# Side-chain swaps in a minibinder against peptide deformylase

The target was a Planctomycetota peptide deformylase, an enzyme that removes the formyl group from newly made proteins.

Target sequence: MVDPASLRIVLFPAEILRRKADPVAVVTDEVRAVARRMLELMRDAEGIGLAAPQVGLPWRLFVTGPHEGEPERVFINPELTEPSEELEVHEEGCLSIPNVRVEVRRPREITISALDLDGRPFTLRRSDLLARAWQHEVDHLNGVLIIDRMGPMDRLANRRAIRDLKSAAG

The site included a groove lined by the target's Ile48, His90 to Leu95 and Leu129 to His136, and a helical surface running from Pro152 to Arg160. The 65-residue starting binder laid two helices against that surface and extended a short C-terminal strand into the groove.

Starting binder: MSKLSHEEIRELMDKEAEALMDFFDELRKIVSPEEFKLFKEEFDIRKDALVEAYRAFRKSGVVFV

Structure prediction before any mutation:
Amino acid sequence: MVDPASLRIVLFPAEILRRKADPVAVVTDEVRAVARRMLELMRDAEGIGLAAPQVGLPWRLFVTGPHEGEPERVFINPELTEPSEELEVHEEGCLSIPNVRVEVRRPREITISALDLDGRPFTLRRSDLLARAWQHEVDHLNGVLIIDRMGPMDRLANRRAIRDLKSAAG
Amino acid sequence: MSKLSHEEIRELMDKEAEALMDFFDELRKIVSPEEFKLFKEEFDIRKDALVEAYRAFRKSGVVFV
């Protein structure tokens, strides 16, 4: 039984960030309590998204915070479909990789389907920063980090920050 | 020749970054540790200049997720 109060944002190179997350079999009171704690952590860190691996849990669950008129939302067992052919480059940061910024190329528009906290399915399609956030968070569920998406300039620019994070871990 | 787009300029910077890193890696193989230290100091100066130029060209606005 997970204690939500004990959850903290974990930092790269923590191994959990590289693990492929497992589907949530049943949306229980535990899952709801964890999701609510993740929303608190996301708000406190001023992020617009946070995935369960970033709080040390191998669950296919992420949350997004209010943005441009959209409320906070929980995504359980999310799946992305119908990526646009149009790509957009945008600078991304990650709450689990402090002091790293990466220009990441992603589909501008995409569809997501998931379960809500009542276990009910829903589908959304967007072409804004939330659509980008969904893709970033689903990457986390597959053990993919923005540092895996760096081009040569970003590898050079972030070299010291990444080295410092690795040294601090061990 | 036309003025370059942001993405074309970024691609040129990526090529420069690769060339710089490849040169540094090759030098590591063939020079003494003392010589390597000197070249590393010069490498860091050029790297910092290139990174500064890159940061001036990057799109603003960071999405923290």
């Amino acid at each position: 039984m997970v204690d939500p109060a004990s959850l903290r944002i974990v930092l790269f190179p923590a191994e959990i960030l590289r693990r492929k997350a497992d589907p949530v079999a049943v949306v229980t009171d535990e899952v709801r309590a964890v999701a609510r704690r993740m929303l608190e952590l996301m708000r406190d860190a001023e992020g617009i998204g946070l995935a369960a691996p970033q709080v040390g849990l191998p669950w296919r669950l992420f949350v997004t915070g209010p943005h441009e008129g959209e409320p906070e939302r929980v995504f359980i067992n999310p799946e992305l479909t119908e990526p646009s052919e149009e790509l957009e480059v945008h600078e991304e940061g990650c709450l689990s990789i402090p002091n790293v910024r990466v220009e990441v190329r992603r589909p501008r528009e995409i569809t997501i389907s998931a379960l809500d906290l009542d276990g009910r399915p829903f589908t959304l399609r967007r072409s804004d920063l939330l659509a980008r956030a969904w893709q970033h968070e689903v990457d986390h569920l597959n053990g993919v980090l923005i540092i895996d998406r760096m081009g040569p300039m970003d590898r050079l620019a972030n070299r010291r920050a990444i080295r410092d994070l690795k040294s601090a871990a061990g | 020749m036309s003025k370059l787009s942001h993405e074309e300029i970024r691609e040129l910077m990526d090529k420069e970054a690769e060339a710089l890193m490849d040169f540094f890696d090759e030098l590591r193989k063939i020079v003494s540790p003392e010589e390597f230290k000197l070249f590393k100091e010069e490498f860091d100066i050029r790297k910092d200049a290139l990174v500064e130029a890159y940061r001036a060209f990057r799109k603003s606005g960071v999405v923290f997720v």

All structures were predicted, and each effect reflects a model's assessment of the interface rather than a measurement. Each mutant was built on the running best and compared with it, and swaps always refer to binder residues.

## The helical face and the strand

Ala17Gly + Glu18Val came out ahead in the prediction and became the running best. In the first helix, Ala17 had rested on the target's Pro152 and Met153, whereas glycine only grazed Met153 and Leu156. Val18 kept the glutamate's contact with target Pro152. An uncharged side chain may suit that proline better, although neither swap was tested alone.

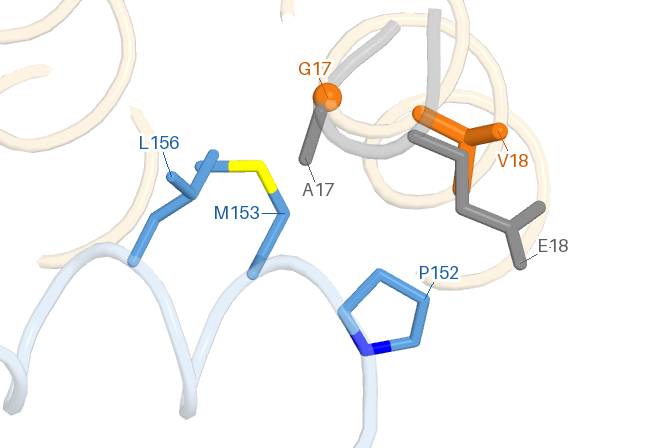
Ala17Gly + Glu18Val beside target Pro152, Met153 and Leu156, with old side chains in gray, new ones in orange and target residues in blue. Dashes in these pictures mark polar contacts in a single prediction; the description keeps to bonds found in a majority of the models.

Lys47Ala + Lys59Leu + Val63Ile raised predicted affinity again and was carried forward. Lys47, in the second helix, had lain on target Leu156 with its positive charge near Arg160. Its removal plausibly eased repulsion and made room, since binder Phe43 now reached target Leu156, and binder Asp44 and Asp48 formed salt bridges with target Arg159. Leu59 made a backbone hydrogen bond to target Glu103, while Ile63 extended the strand's packing to target Arg132.

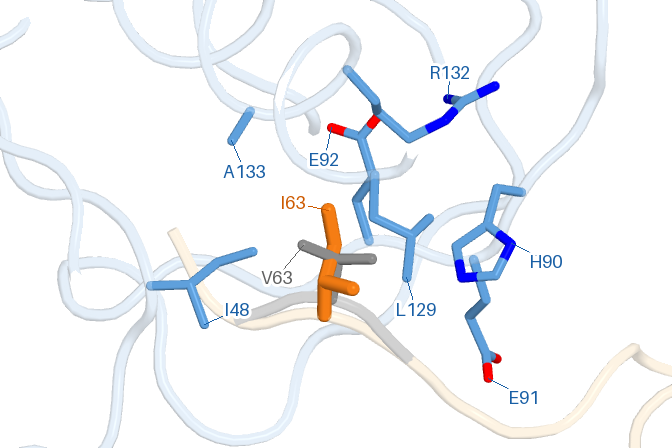
Val63Ile among target Ile48, His90, Glu91, Leu129 and Arg132.

With Glu7Lys + Ala47Trp + Ile63Leu, predicted affinity fell steeply, and no reliable pose remained to explain why. Lysine reversed a charge that had paired with target Arg105, tryptophan may have crowded target Leu156, and leucine reshaped a side chain in the groove.

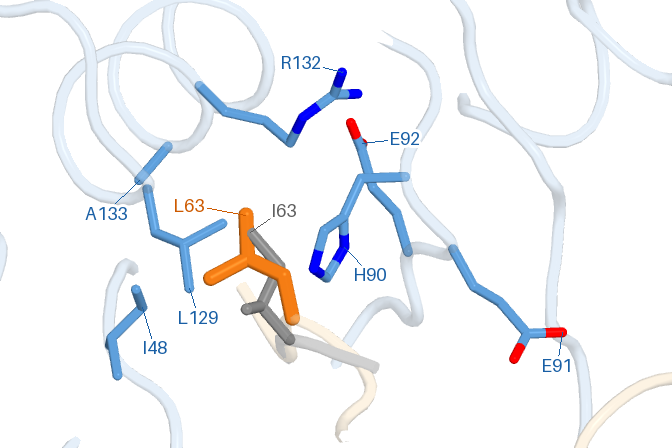
Ile63Leu with target Ile48, His90, Glu91, Leu129 and Arg132.

Val18Ile + Phe43Gln + Asp44Tyr came out far behind in the prediction, and the binder could not be placed with confidence. The swap beside target Pro152 was conservative. The others removed the ring on target Leu156 and an acid paired with Arg159, making them likelier causes.

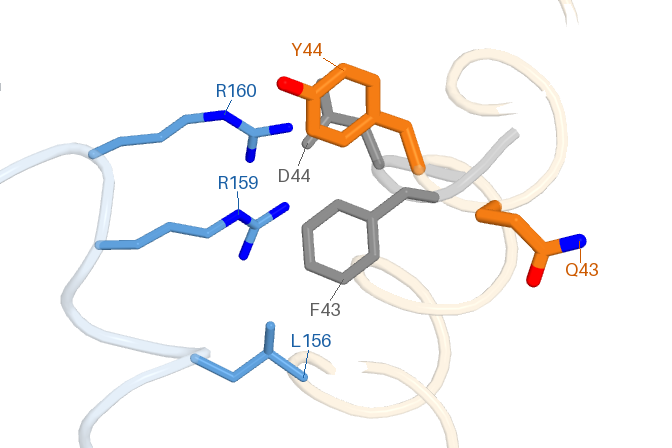
Asp44Tyr + Phe43Gln opposite target Leu156, Arg159 and Arg160.

## The terminal residue and its neighbours

Met13Ala + Asp48Tyr + Val65Met sharply decreased predicted affinity and left the binding geometry uncertain. Met13 had only brushed target Met153, but Asp48 had paired with target Arg159 and Arg160, and Val65 had nestled against target Ile48, Gly49, Ala133 and His136. Losing the acid or disturbing that pocket could have been responsible.

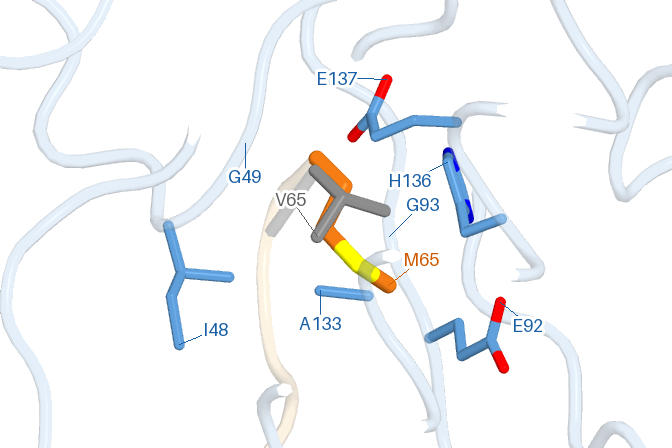
Val65Met near target Ile48, Gly49, Ala133 and His136.

Leu38Pro + Lys40Glu + Val65Phe finished ahead in the prediction and took over as the running best. Positions 38 and 40, in the second helix, had no stable target contact before or after. Phe65 kept valine's backbone hydrogen bonds to target Gly93 and Leu95, gave up Gly49 and reached Glu92, Leu129 and Arg132. Fuller occupation of the pocket was a plausible contributor, though not isolated.

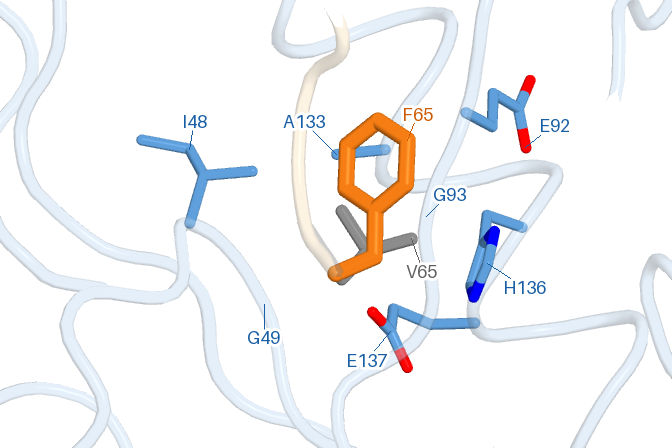
Val65Phe near target Ile48, Glu92, Ala133 and His136.

His6Arg + Ser60Ala + Val62Ala left predicted affinity essentially unchanged and was not kept. Position 6 lost a marginal contact with target Glu103, and position 60 stayed clear of the target. In the loop before the strand, Ala62 lost target Glu92 but still lay against Glu91 and Arg101, suggesting that a small side chain sufficed.

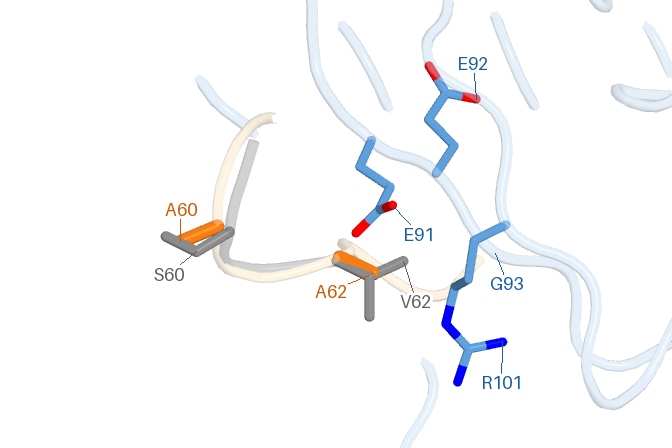
Val62Ala + Ser60Ala beside target Glu91, Glu92, Gly93 and Arg101.

## Polar contacts and the edges of the interface

Val18Gln + Ile45Arg increased predicted affinity, and both swaps were retained. Glutamine preserved valine's packing on target Pro152 and added a hydrogen bond to Arg155, which a hydrocarbon side chain cannot make. That bond offered the simplest explanation, because position 45 had no lasting target contact in either form. Meanwhile, binder Phe65 lost touch with target Ile48 and Leu129.

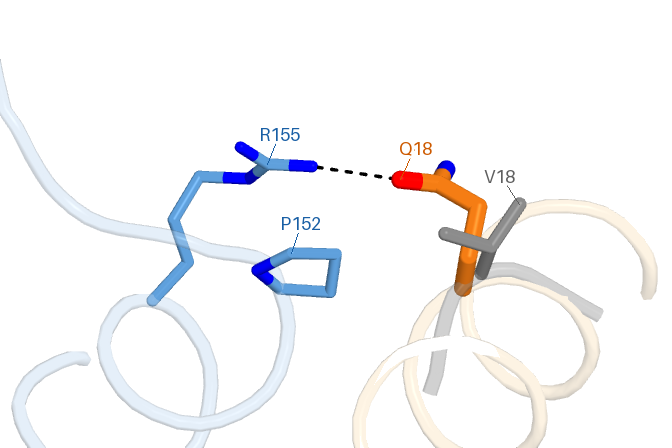
Val18Gln next to target Pro152 and Arg155.

The prediction for Arg10Lys + Asp44Glu + Val62Ala was about level with the running best, which stayed in place. In the first helix, Arg10 had formed salt bridges with target Glu103 and Asp154, whereas lysine merely skimmed Glu103. Glu44 preserved the pairing with target Arg159 and Arg160, so charge seemed to matter more than length there. Ala62 again lay on target Glu91 and Arg101.

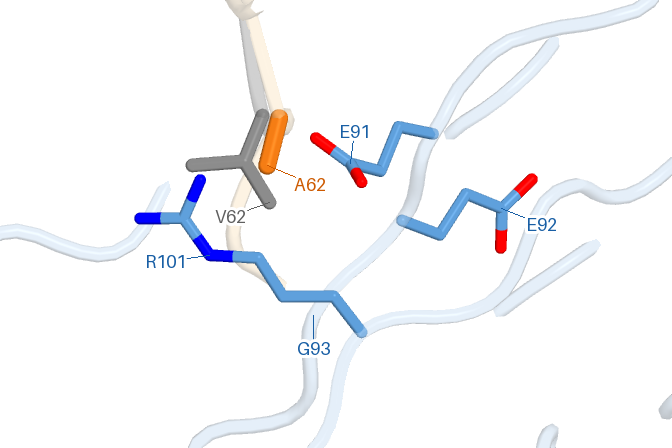
Val62Ala with target Glu91, Glu92, Gly93 and Arg101.

Phe43Glu + Asp48Asn came out behind in the prediction. Phe43 had covered target Leu156 and Arg159, but glutamate engaged neither. Asn48 offered only a hydrogen bond to target Arg159 in place of salt bridges, and binder Asp44 lost target Arg160. This patch appeared to need nonpolar cover as well as well-placed acids.

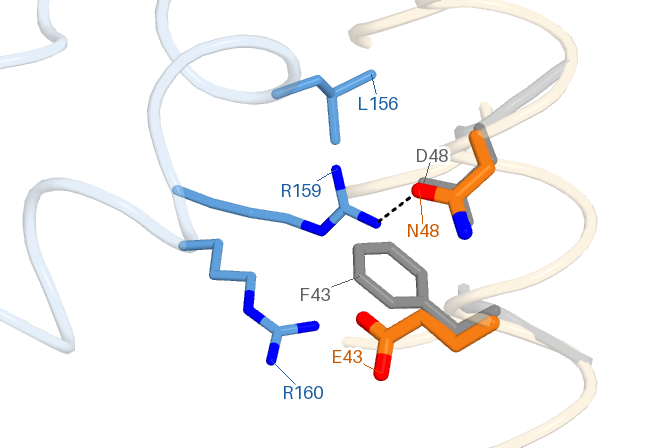
Asp48Asn + Phe43Glu facing target Leu156, Arg159 and Arg160.

Arg10Lys + Glu41Arg + Phe64Gly made little difference to predicted affinity and was set aside. Lys10 made only faint contact with target Glu103 and Asp154, and position 41 remained off the interface. Gly64 lost the ring's packing on target Gly93 but kept the backbone hydrogen bond to Ile48, implying that this strand position worked mainly through its backbone.

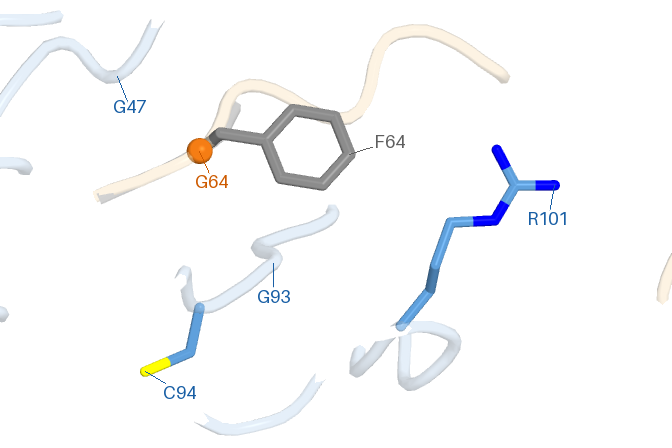
Phe64Gly near target Gly47, Gly93, Cys94 and Arg101.

## The loop, the groove and the helix contacts

Predicted affinity decreased with Asp14Ile + Arg58His, and the binder shifted. Ile14 still touched target Pro152 but could not reproduce aspartate's hydrogen bond to the Met153 backbone. In the loop, the shorter, largely neutral histidine exchanged salt bridges with target Glu91 and Asp154 for a hydrogen bond to Glu103. Binder Glu7, Arg10 and Asp44 also lost salt bridges, suggesting that the original residues helped position the helices.

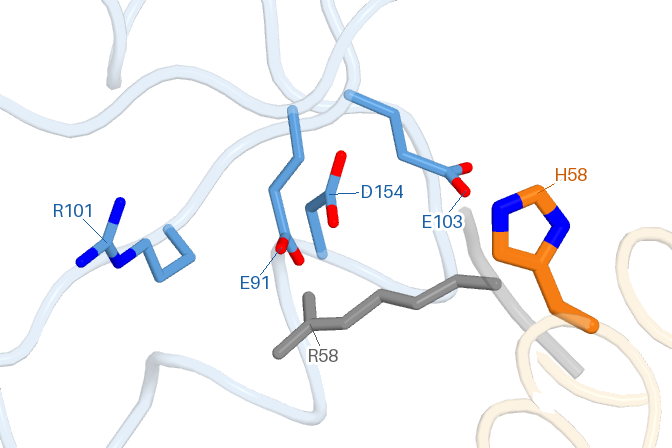
Arg58His among target Glu91, Arg101, Glu103 and Asp154.

Arg10Lys + Phe65Val roughly matched the running best in the prediction and did not replace it. Lys10 kept the salt bridge to target Glu103, while Val65 made no persistent target contact, losing even the backbone bonds to Gly93 and Leu95. The contacts did not explain the level outcome, which cautioned against crediting Phe65 alone for the earlier gain.

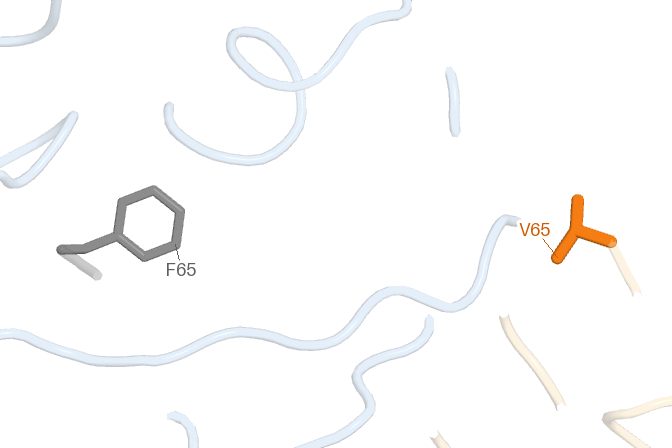
Phe65Val, with the old binder overlaid on the new pose and no target residue near enough to draw.

Arg10Ile + Ala47Leu + Phe65Met fell far behind in the prediction. Ile10 could not pair with target Glu103 or Asp154. Leu47 pressed on target Leu156 and Arg159, while binder Phe43 lost Leu156 and Asp44 lost Arg160. Met65 was well seated against target Ile48, Gly49, Ala133 and His136, so the contacts pointed more toward the helix swaps.

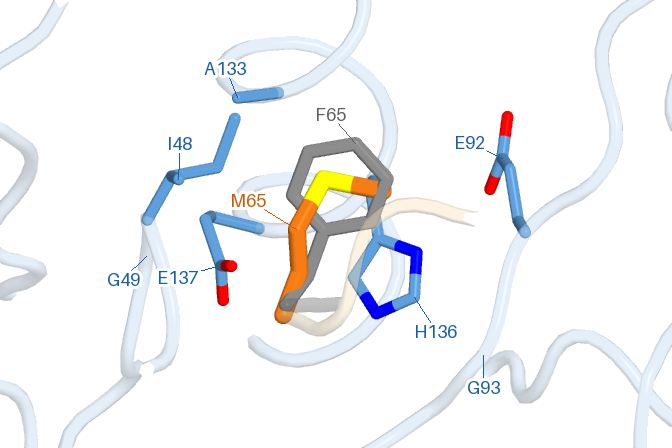
Phe65Met near target Ile48, Gly49, Glu92, Ala133 and His136.

Ala47Leu + Leu59Ile + Ile63Phe produced a large drop in predicted affinity. Leu47 again occupied target Leu156 and Arg159, with the same losses at binder Phe43 and Asp44, consistent with crowding. Ile59 gained contacts with target Val89 and Glu103. Phe63 still packed against target His90 and Leu129 but lost a backbone hydrogen bond to Glu91.

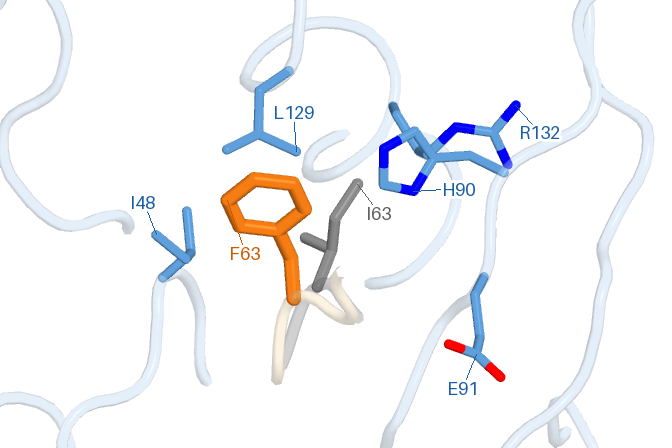
Ile63Phe among target Ile48, His90, Glu91, Leu129 and Arg132.

Gln18Asp + Leu50His + Arg58Ala lowered predicted affinity. Asp18 stayed on target Pro152 without the hydrogen bond to Arg155. In the second helix, the more polar His50 scarcely reached target Met153, which leucine had covered. Ala58 gave up the salt bridges to target Glu91 and Asp154. Any of these losses could have contributed.

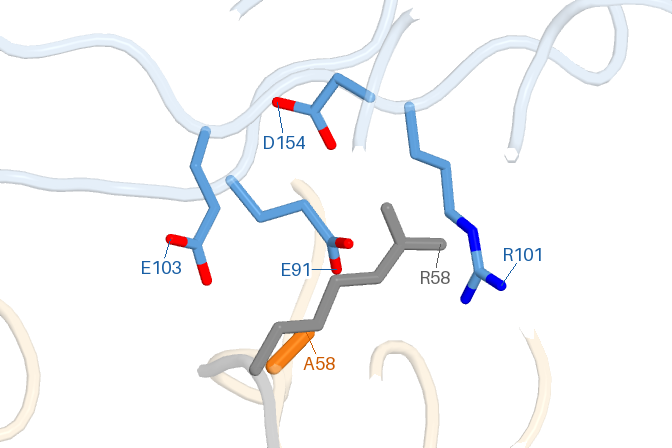
Arg58Ala with target Glu91, Arg101, Glu103 and Asp154.

## The interface as a whole

The best design emerged from the Val18Gln + Ile45Arg mutant and came out far ahead of the start, with a confidently predicted interface. Altogether it carried Ala17Gly + Glu18Gln + Leu38Pro + Lys40Glu + Ile45Arg + Lys47Ala + Lys59Leu + Val63Ile + Val65Phe.

Final binder: MSKLSHEEIRELMDKEGQALMDFFDELRKIVSPEEFKPFEEEFDRRADALVEAYRAFRLSGVIFF

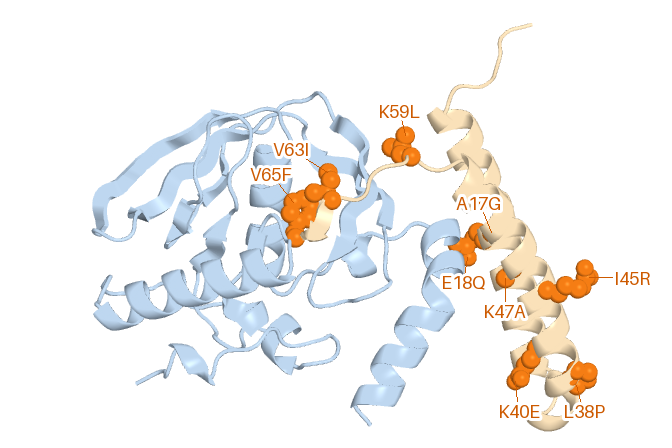
The final complex, with the target in pale blue, the binder in pale orange and side chains that differ from the start as orange spheres.

Because swaps came in groups, preferences at single positions remained inferences. On the helical face, the predictions favored nonpolar cover of target Met153 and Leu156 by binder Met21, Phe43, Leu50, Val51 and Tyr54, with a small residue at position 47. Around this core they favored acids at binder positions 44 and 48 for target Arg159 and Arg160, and Arg58 for target Glu91 and Asp154. Binder Gln18 and Asp14 supplied hydrogen bonds near target Pro152, Glu7 paired with target Arg105, and position 10 accepted arginine or lysine opposite target Glu103.

In the groove, the predictions favored a backbone-paired strand with isoleucine at binder position 63. Phenylalanine filled the pocket from position 65, although valine was tolerated, and positions 62 and 64 accepted small residues. The changes to avoid, judging by the mutants predicted to fall behind, were bulk at 47, polar residues at 43 or 50, loss of charge at 44, 48 or 58, and possibly leucine or phenylalanine at 63 and methionine at 65.